Side-chain preferences at a nanobody interface with a phage integrase SAM-like domain

The surface covered by the nanobody is largely helical, with acidic and basic side chains set among a few hydrophobic ones. It belongs to a phage integrase SAM-like domain-containing protein from Clostridium luticellarii. However reasonable they appear, all structures and binding effects described here are computed, not measured.

The target sequence is: MVKKGRKTGYSIGIVKKEKLLFKGLCVIYFKKCEANGISEYTIRGYKNVLKYFLKFEKNDELYCKEININMFEDFKLYLKHERKVKDITVNSYIRKLTPMLTYGMQLGYIERFPYSYVKRQEVYKDIYTDKELLILLKRS

The starting nanobody is: QVQLVESGGGLVQAGGSLRLSCAASGFTVSSYATYWYRQAPGKEREWVAAIRRTRGSTEYADSVKGRFTISRDNAKNTVYLQMNSLKPEDTAVYYCYVYVGGDYWGQGTQVTVSA

Computed backbone of the complex, before any changes:
Amino acid sequence: MVKKGRKTGYSIGIVKKEKLLFKGLCVIYFKKCEANGISEYTIRGYKNVLKYFLKFEKNDELYCKEININMFEDFKLYLKHERKVKDITVNSYIRKLTPMLTYGMQLGYIERFPYSYVKRQEVYKDIYTDKELLILLKRS
Amino acid sequence: QVQLVESGGGLVQAGGSLRLSCAASGFTVSSYATYWYRQAPGKEREWVAAIRRTRGSTEYADSVKGRFTISRDNAKNTVYLQMNSLKPEDTAVYYCYVYVGGDYWGQGTQVTVSA
Repeated sequence: MVKKGRKTGYSIGIVKKEKLLFKGLCVIYFKKCEANGISEYTIRGYKNVLKYFLKFEKNDELYCKEININMFEDFKLYLKHERKVKDITVNSYIRKLTPMLTYGMQLGYIERFPYSYVKRQEVYKDIYTDKELLILLKRS
Repeated sequence: QVQLVESGGGLVQAGGSLRLSCAASGFTVSSYATYWYRQAPGKEREWVAAIRRTRGSTEYADSVKGRFTISRDNAKNTVYLQMNSLKPEDTAVYYCYVYVGGDYWGQGTQVTVSA
């Protein structure tokens, strides 16, 4: 990890990894965004997605260490099935969630995992023709 | 190796009940969310129910809410779908699904509800 990019009067050693709440990480991230000139409109979008993510987990005390690729993938399904948002809107929410996750990964609070977006895999072999499979696979 | 095997499908009269099983191997069902989907002939696959990891809440599609119950038995590493008050429109192939470092589907089990 690059040490010098994290000097804000706050060090990783102050908060134990097992005790940092994701909400707490995000508050720090929002302050960093303000200092870097990110618009209030953009930050409000991050806050809205954080709210939905914590509601999905039903846990305002979600620790950073609990966040993994499986939870990330389940959140996409929550948005689609329970919030009933369109795929483009799901992807919009994911794009707002990932800066907060990436910040946690850079600081070592969240284990790294790759991101993916909806509509990459609507896989069901019995009903797909070869043409339909090619369309699904072209999503890279 | 992650594997899901559905069972319990069959032919049942309207108003009847069935319990589907999704036997899992290669992962612990209490550590991951598990989903039921179904697909009727000529229709797109649709979500039916979800059970989240330990302390997991359950959620249901509007069309089955109040009639279906998803549950899990951690000792048997199995997720269930109890289907009550079955209707002909519940006729479909039912699939369980999990994301465990990748997408995993069972082979499906046929449910046919006759009038």

Residues are numbered sequentially along each chain, without an antibody numbering scheme. Each mutant is made from, and compared with, the parent sequence, meaning the best design so far. Edits always refer to the nanobody.

The first mutant, Y99H, replaces a CDR3 tyrosine that rests against target I69, N70 and E73. Predicted affinity falls sharply, and no reliable binding pose emerges. The smaller, more polar histidine ring may be a poor match for this patch.

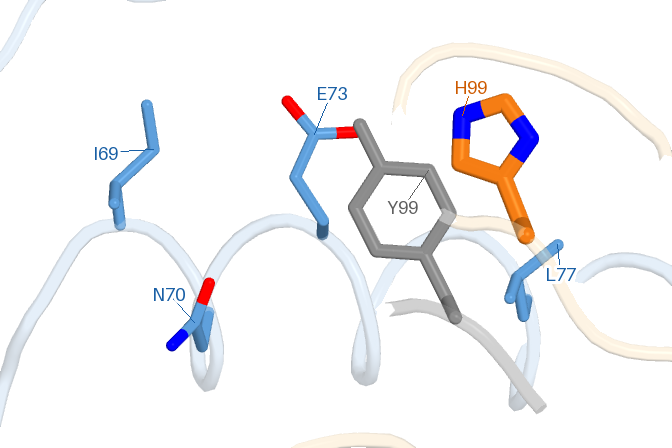
Y99H beside target I69, N70, E73 and L77, with the old side chain in gray, the new one in orange and target residues in blue. These views use one predicted model apiece and draw its polar contacts as dashes; the text counts only contacts that most of the models share.

Y35F and Y99F together remove two hydroxyls. In CDR1, Y35 hydrogen-bonds to target D74 and lies against D74 and L77, while the nanobody's Y99 covers target I69, N70 and E73. The result is a large predicted loss, and the complex cannot be modelled with confidence. Phenylalanine cannot make the hydrogen bond to D74, which is a plausible cause, although this mutant does not separate the edits.

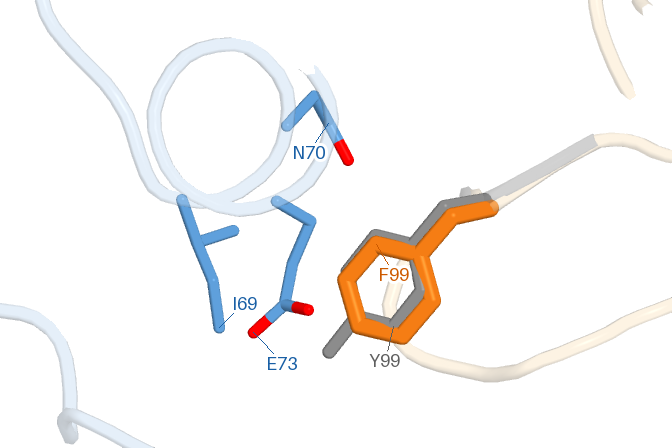
Y99F laid onto the parent's pose, near target I69, N70 and E73.

Y32R and Y35N both alter CDR1, where Y32 touches target N70 and Y35 engages target D74 and L77. The pair is predicted to be severely damaging. No dependable pose is found, perhaps because two aromatic surfaces are lost at once.

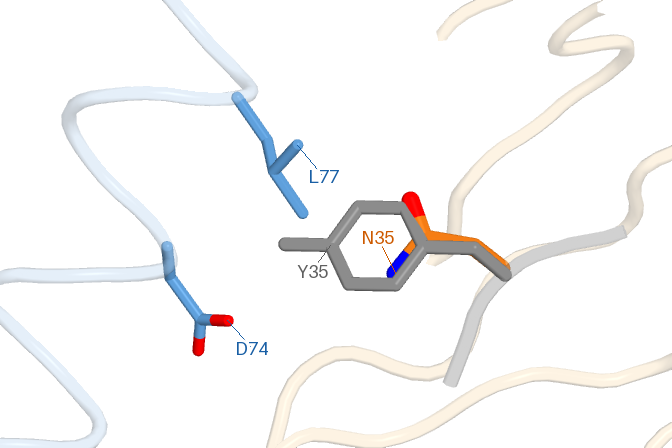
Y35N with target D74 and L77.

R52Y replaces a CDR2 arginine that leans on target F56 and forms a salt bridge with E82, while sitting near the like charge of target K58. The edit is predicted to diminish binding greatly, leaving the nanobody's placement uncertain. The salt bridge probably outweighs any repulsion from K58, and a neutral ring cannot reproduce it.

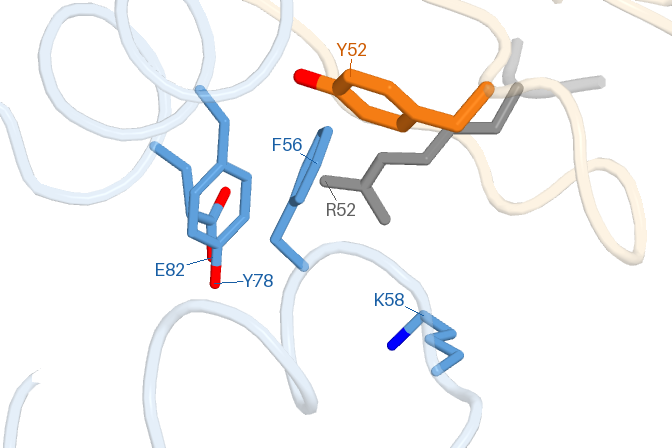
R52Y among target F56, K58, Y78 and E82.

E59P removes a CDR2 glutamate that pairs with target K58 but also presses against the negatively charged target E82. Predicted affinity rises, and this mutant becomes the parent sequence. Proline keeps the contact with E82 without the charge, so relief of repulsion may more than repay the lost salt bridge. Other changes could contribute: nanobody R55 gains a hydrogen bond to target N59, and nanobody R52 is no longer close to K58. Meanwhile, packing loosens between nanobody Y35 and target D74, and between nanobody Y97 and target L77.

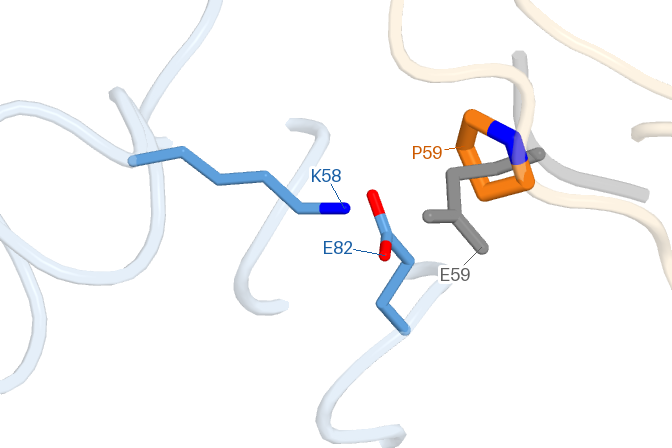
E59P with target K58 and E82.

The next mutant combines T54R and P59K in CDR2, where the threonine grazes target E57 and the proline meets target E82. A large predicted loss follows. Both edits put positive charges where acidic partners seem available, yet there is no trustworthy pose, and hence no contacts to explain the result.

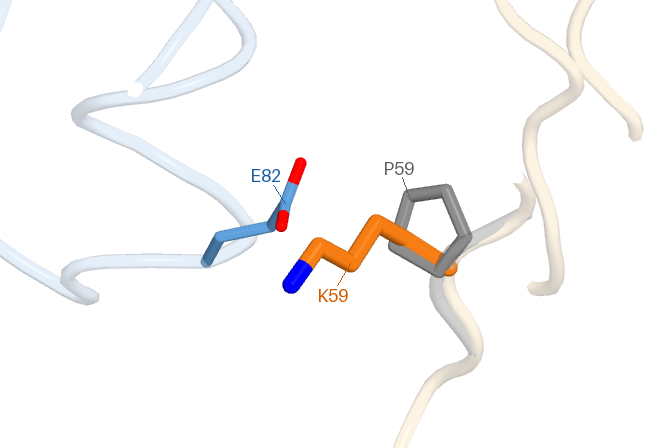
P59K superposed on the parent's pose, beside target E82.

Y97L, Y99F and G101R remodel CDR3. Of the old residues, Y97 skims target L77, Y99 covers target I69, N70 and E73, and the G101 backbone hydrogen-bonds to target N70. The combination is predicted to diminish binding. Neither L97 nor R101 holds a lasting contact, and F99 retains only target N70 and E73. Nanobody Y35 regains its packing against target D74, but framework Y37 loses its packing against target H81. The missing backbone bond and thinner packing may share responsibility.

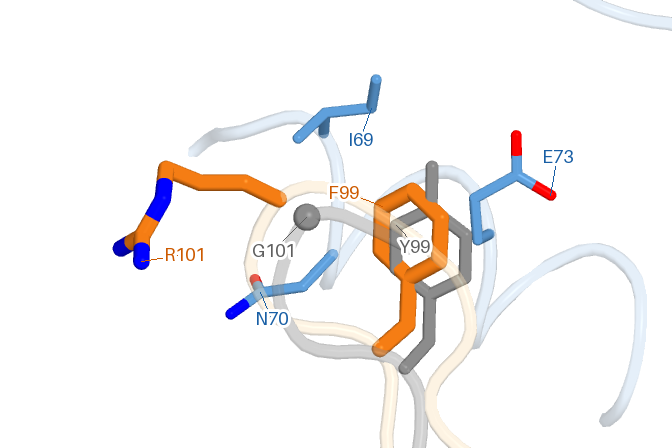
Y99F and G101R near target I69, N70 and E73.

Y32H, G101Y and D103H change the CDR1 ring that touches target N70, the CDR3 glycine whose backbone bonds to it, and a CDR3 aspartate with no stable partner. Together they are predicted to boost binding, and all are carried forward. H32 still touches N70, while Y101 preserves the backbone bond and adds packing against target I69 and N70. H103 only brushes target E73. Elsewhere, nanobody Y97 settles back against target L77, and nanobody R55 loses its bond to target N59. The added aromatic surface and the removal of a negative charge near E73 are both credible explanations, though neither is isolated.

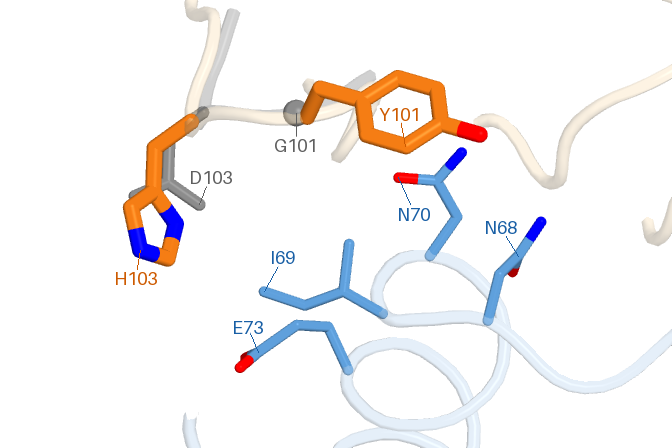
G101Y and D103H with target N68, I69, N70 and E73.

R52F and Y99K exchange the arginine at target F56 and E82 for a ring, and the ring at target I69, N70 and E73 for a lysine. Predicted affinity falls steeply, with no convincing pose. This agrees with the effect of R52Y, although the lysine may carry its own cost.

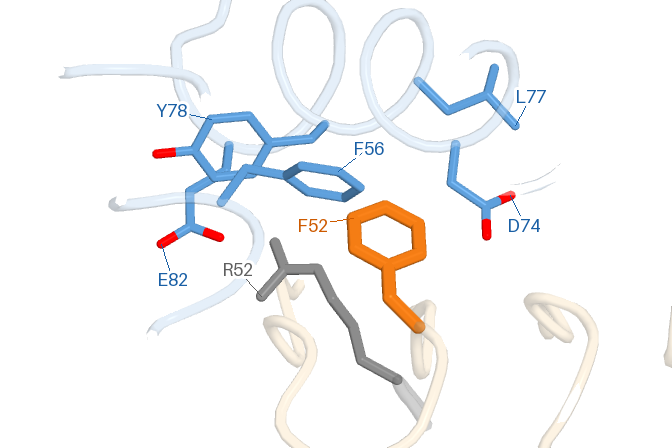
R52F among target F56, D74, L77, Y78 and E82.

Y99S alone trades the ring over target I69, N70 and E73 for a short hydroxyl-bearing side chain. It is predicted to be damaging. Serine scarcely reaches N70 and E73, and nanobody Y97 and Y101 lose their packing against target L77 and N70, respectively. The ring therefore seems to support its neighbours as well as making contacts of its own. Why histidine costs more in the earlier background is unclear.

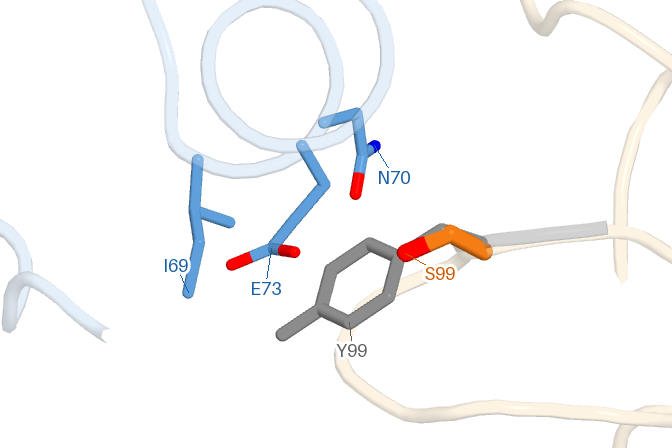
Y99S beside target I69, N70 and E73.

S57I enlarges a CDR2 serine lying against target K58, while Y99G removes the side chain covering target I69, N70 and E73. The outcome is a predicted loss. I57 still meets K58, but G99 makes no persistent contact and the nanobody shifts. Its Y97 and Y101 lose packing against target L77 and I69, and its R55 takes over from R53 in the salt bridge to target E57. Given Y99S, the missing ring is the likelier cause.

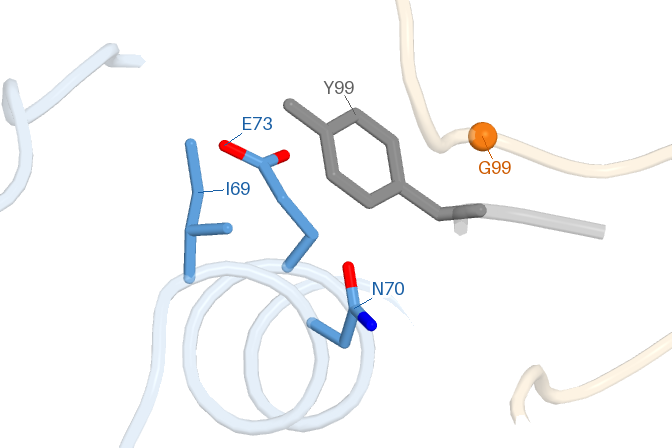
Y99G with target I69, N70 and E73.

T54N and Y99F alter a threonine at the edge of target E57 and the tyrosine on target I69, N70 and E73. This pair is predicted to be advantageous and enters the parent sequence. N54 has no regular partner, whereas F99 keeps all the tyrosine's contacts, although nanobody Y97 draws back from target L77. The hydroxyl at position 99 thus appears dispensable here, suggesting that the earlier losses with Y99F arise from its companion edits or background. The contacts do not account for the gain itself.

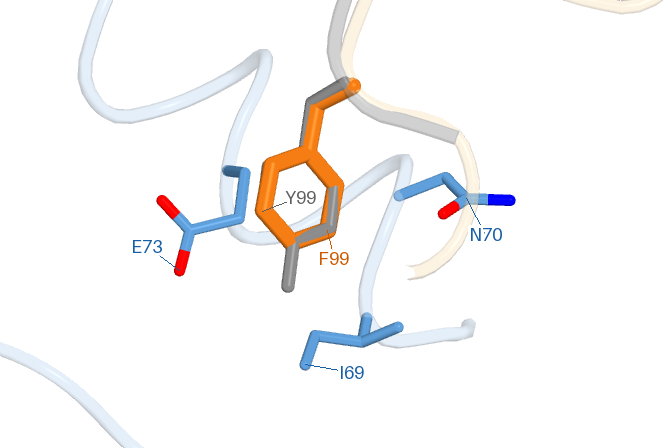
Y99F against target I69, N70 and E73.

Y35R, S57G and Y101G span all three CDRs. The old side chains contact, in turn, target D74 and L77, target K58, and target I69 and N70. Predicted affinity falls. R35 forms a salt bridge with D74 and still touches L77, G57 hardly reaches K58, and G101 retains only the backbone bond to N70. Nanobody Y97 regains packing on L77, but R52 comes close to the like charge of target K58. The new salt bridge apparently does not offset the combined changes, which include the loss of two rings.

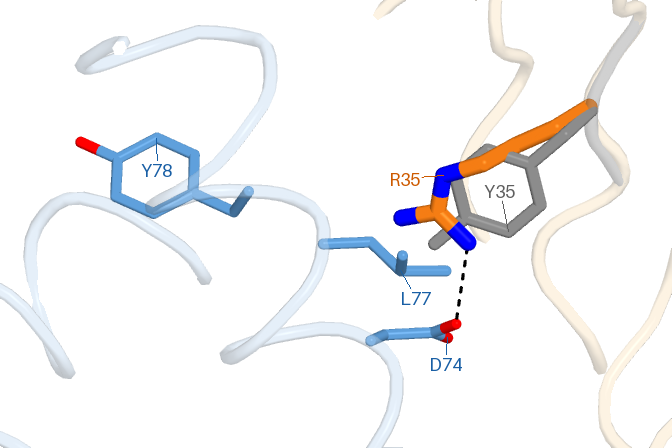
Y35R with target D74, L77 and Y78, the old binder laid onto the new pose.

A33N, Y35K and F99N replace a CDR1 alanine in marginal contact with target D74, the tyrosine bonded to that aspartate, and the ring over target I69, N70 and E73. They are predicted to diminish binding severely, and no pose is well defined. Replacing both aromatic residues with polar ones probably removes too much packing.

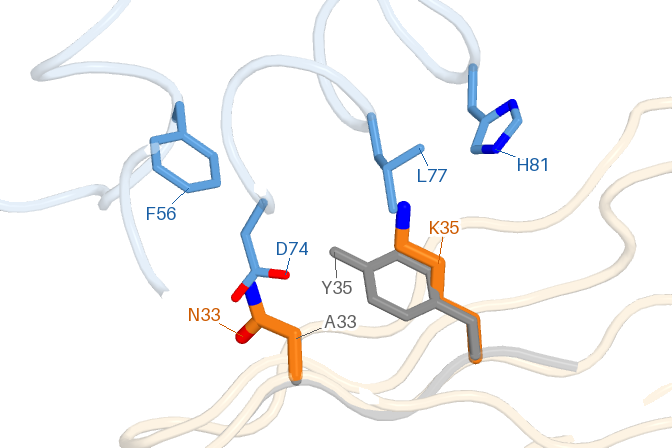
Y35K and A33N laid onto the parent's pose, with target F56, D74, L77 and H81.

G56D puts an acid at a CDR2 position with no consistent target contact. The edit is predicted to be tolerated, with essentially no change, and is not retained. D56 gains a backbone hydrogen bond to target K58, which may do little more than replace bonds to water.

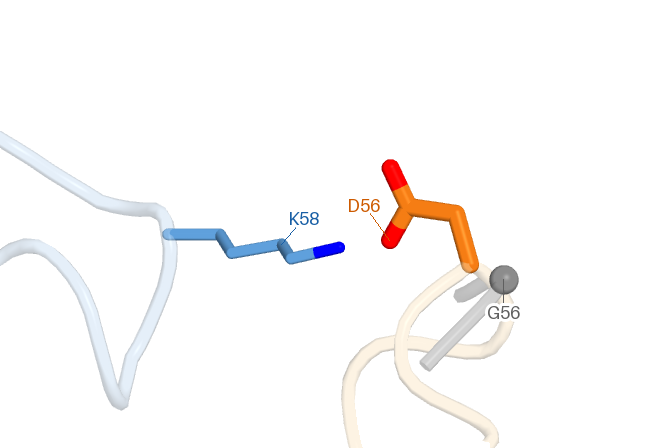
G56D beside target K58.

R53N, P59W and Y97H change a CDR2 arginine that bridges to target E57 and E66, the proline on target E82, and the tyrosine skimming target L77. The predicted loss is large. In a shifted pose, N53 merely brushes target D74, and H97 remains marginal at L77. W59 spreads over target K58, Y78 and E82, and framework W47 also reaches E82. However, nanobody R52 loses its salt bridge to E82, and Y101 its packing on target N70. Extra bulk seems a poor exchange for the arginines' charge pairs.

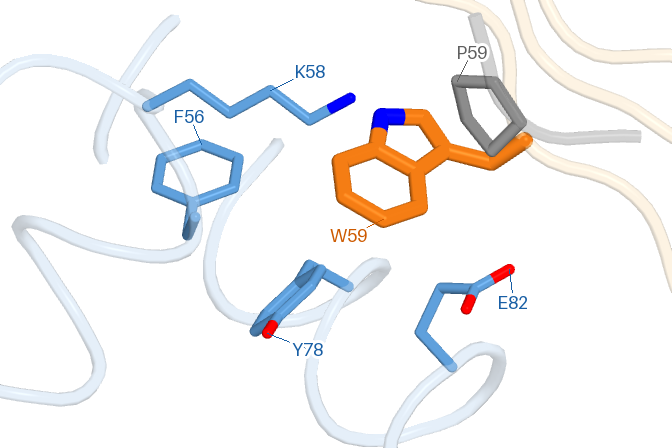
P59W among target F56, K58, Y78 and E82.

S57G on its own removes the small side chain resting on target K58. Predicted affinity is about the same, so the parent sequence stands. The pose moves and glycine makes only a glancing contact with K58. The serine therefore seems to contribute little, pointing to Y35R, Y101G or both as the source of the loss when those edits accompany S57G.

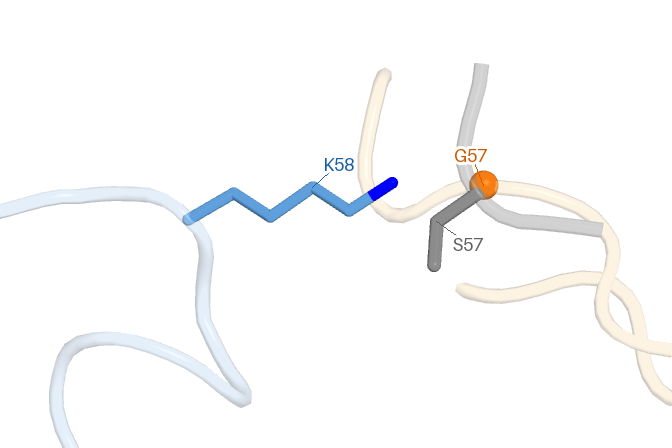
S57G next to target K58.

R52V, Y97E and F99P replace the arginine at target F56 and E82, the tyrosine near target L77, and the ring on target I69, N70 and E73. The combination is predicted to be highly damaging, and yields no credible pose. Losing both a salt bridge and aromatic packing could explain this, and proline may also distort CDR3.

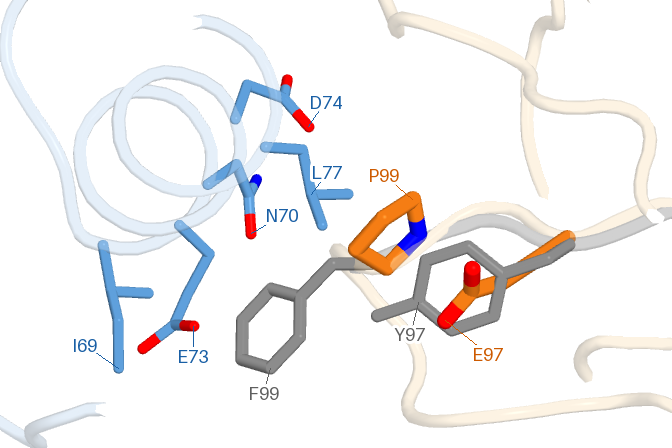
F99P and Y97E laid onto the parent's pose, near target I69, N70, E73, D74 and L77.

The best design overall carries Y32H, T54N, E59P, Y99F, G101Y and D103H. It shows a large predicted gain over the starting nanobody, and its interface is modelled with confidence.

Its sequence is: QVQLVESGGGLVQAGGSLRLSCAASGFTVSSHATYWYRQAPGKEREWVAAIRRNRGSTPYADSVKGRFTISRDNAKNTVYLQMNSLKPEDTAVYYCYVFVYGHYWGQGTQVTVSA

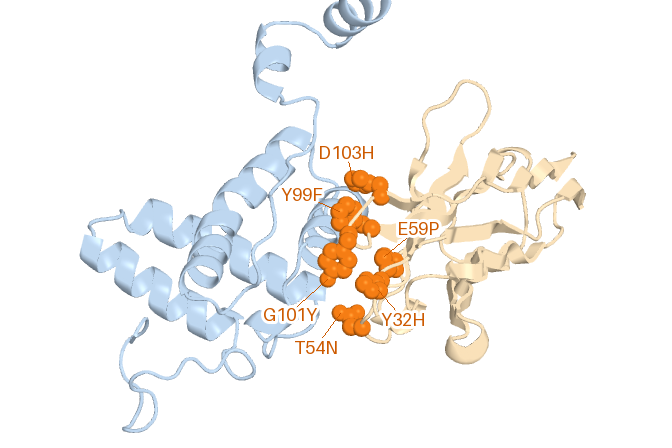
The whole final complex, with the target in pale blue, the binder in pale orange and side chains that differ from the start as orange spheres.

Against this target, the predictions favor aromatic cover over I69, N70 and E73. Nanobody position 99 suits phenylalanine or tyrosine, and the best design adds a tyrosine at 101 that keeps its backbone bond to target N70, with H32 alongside. Tyrosine is also favored at nanobody position 35, where it bonds to target D74 and covers L77, although it is never edited alone. In CDR2, the predictions favor arginine at 52 for target F56 and E82, probably arginine at 53 for target E57 and E66, and a compact, uncharged proline at 59. Framework Y37 and W47 at target H81, and framework D62 at target K84, complete the interface but remain untested.

Nanobody positions 56 and 57 appear more forgiving. The changes to avoid, on these predictions, are small or more polar replacements at 99, loss of the tyrosine at 35 or the CDR2 salt bridges, and an acid at 59 facing target E82.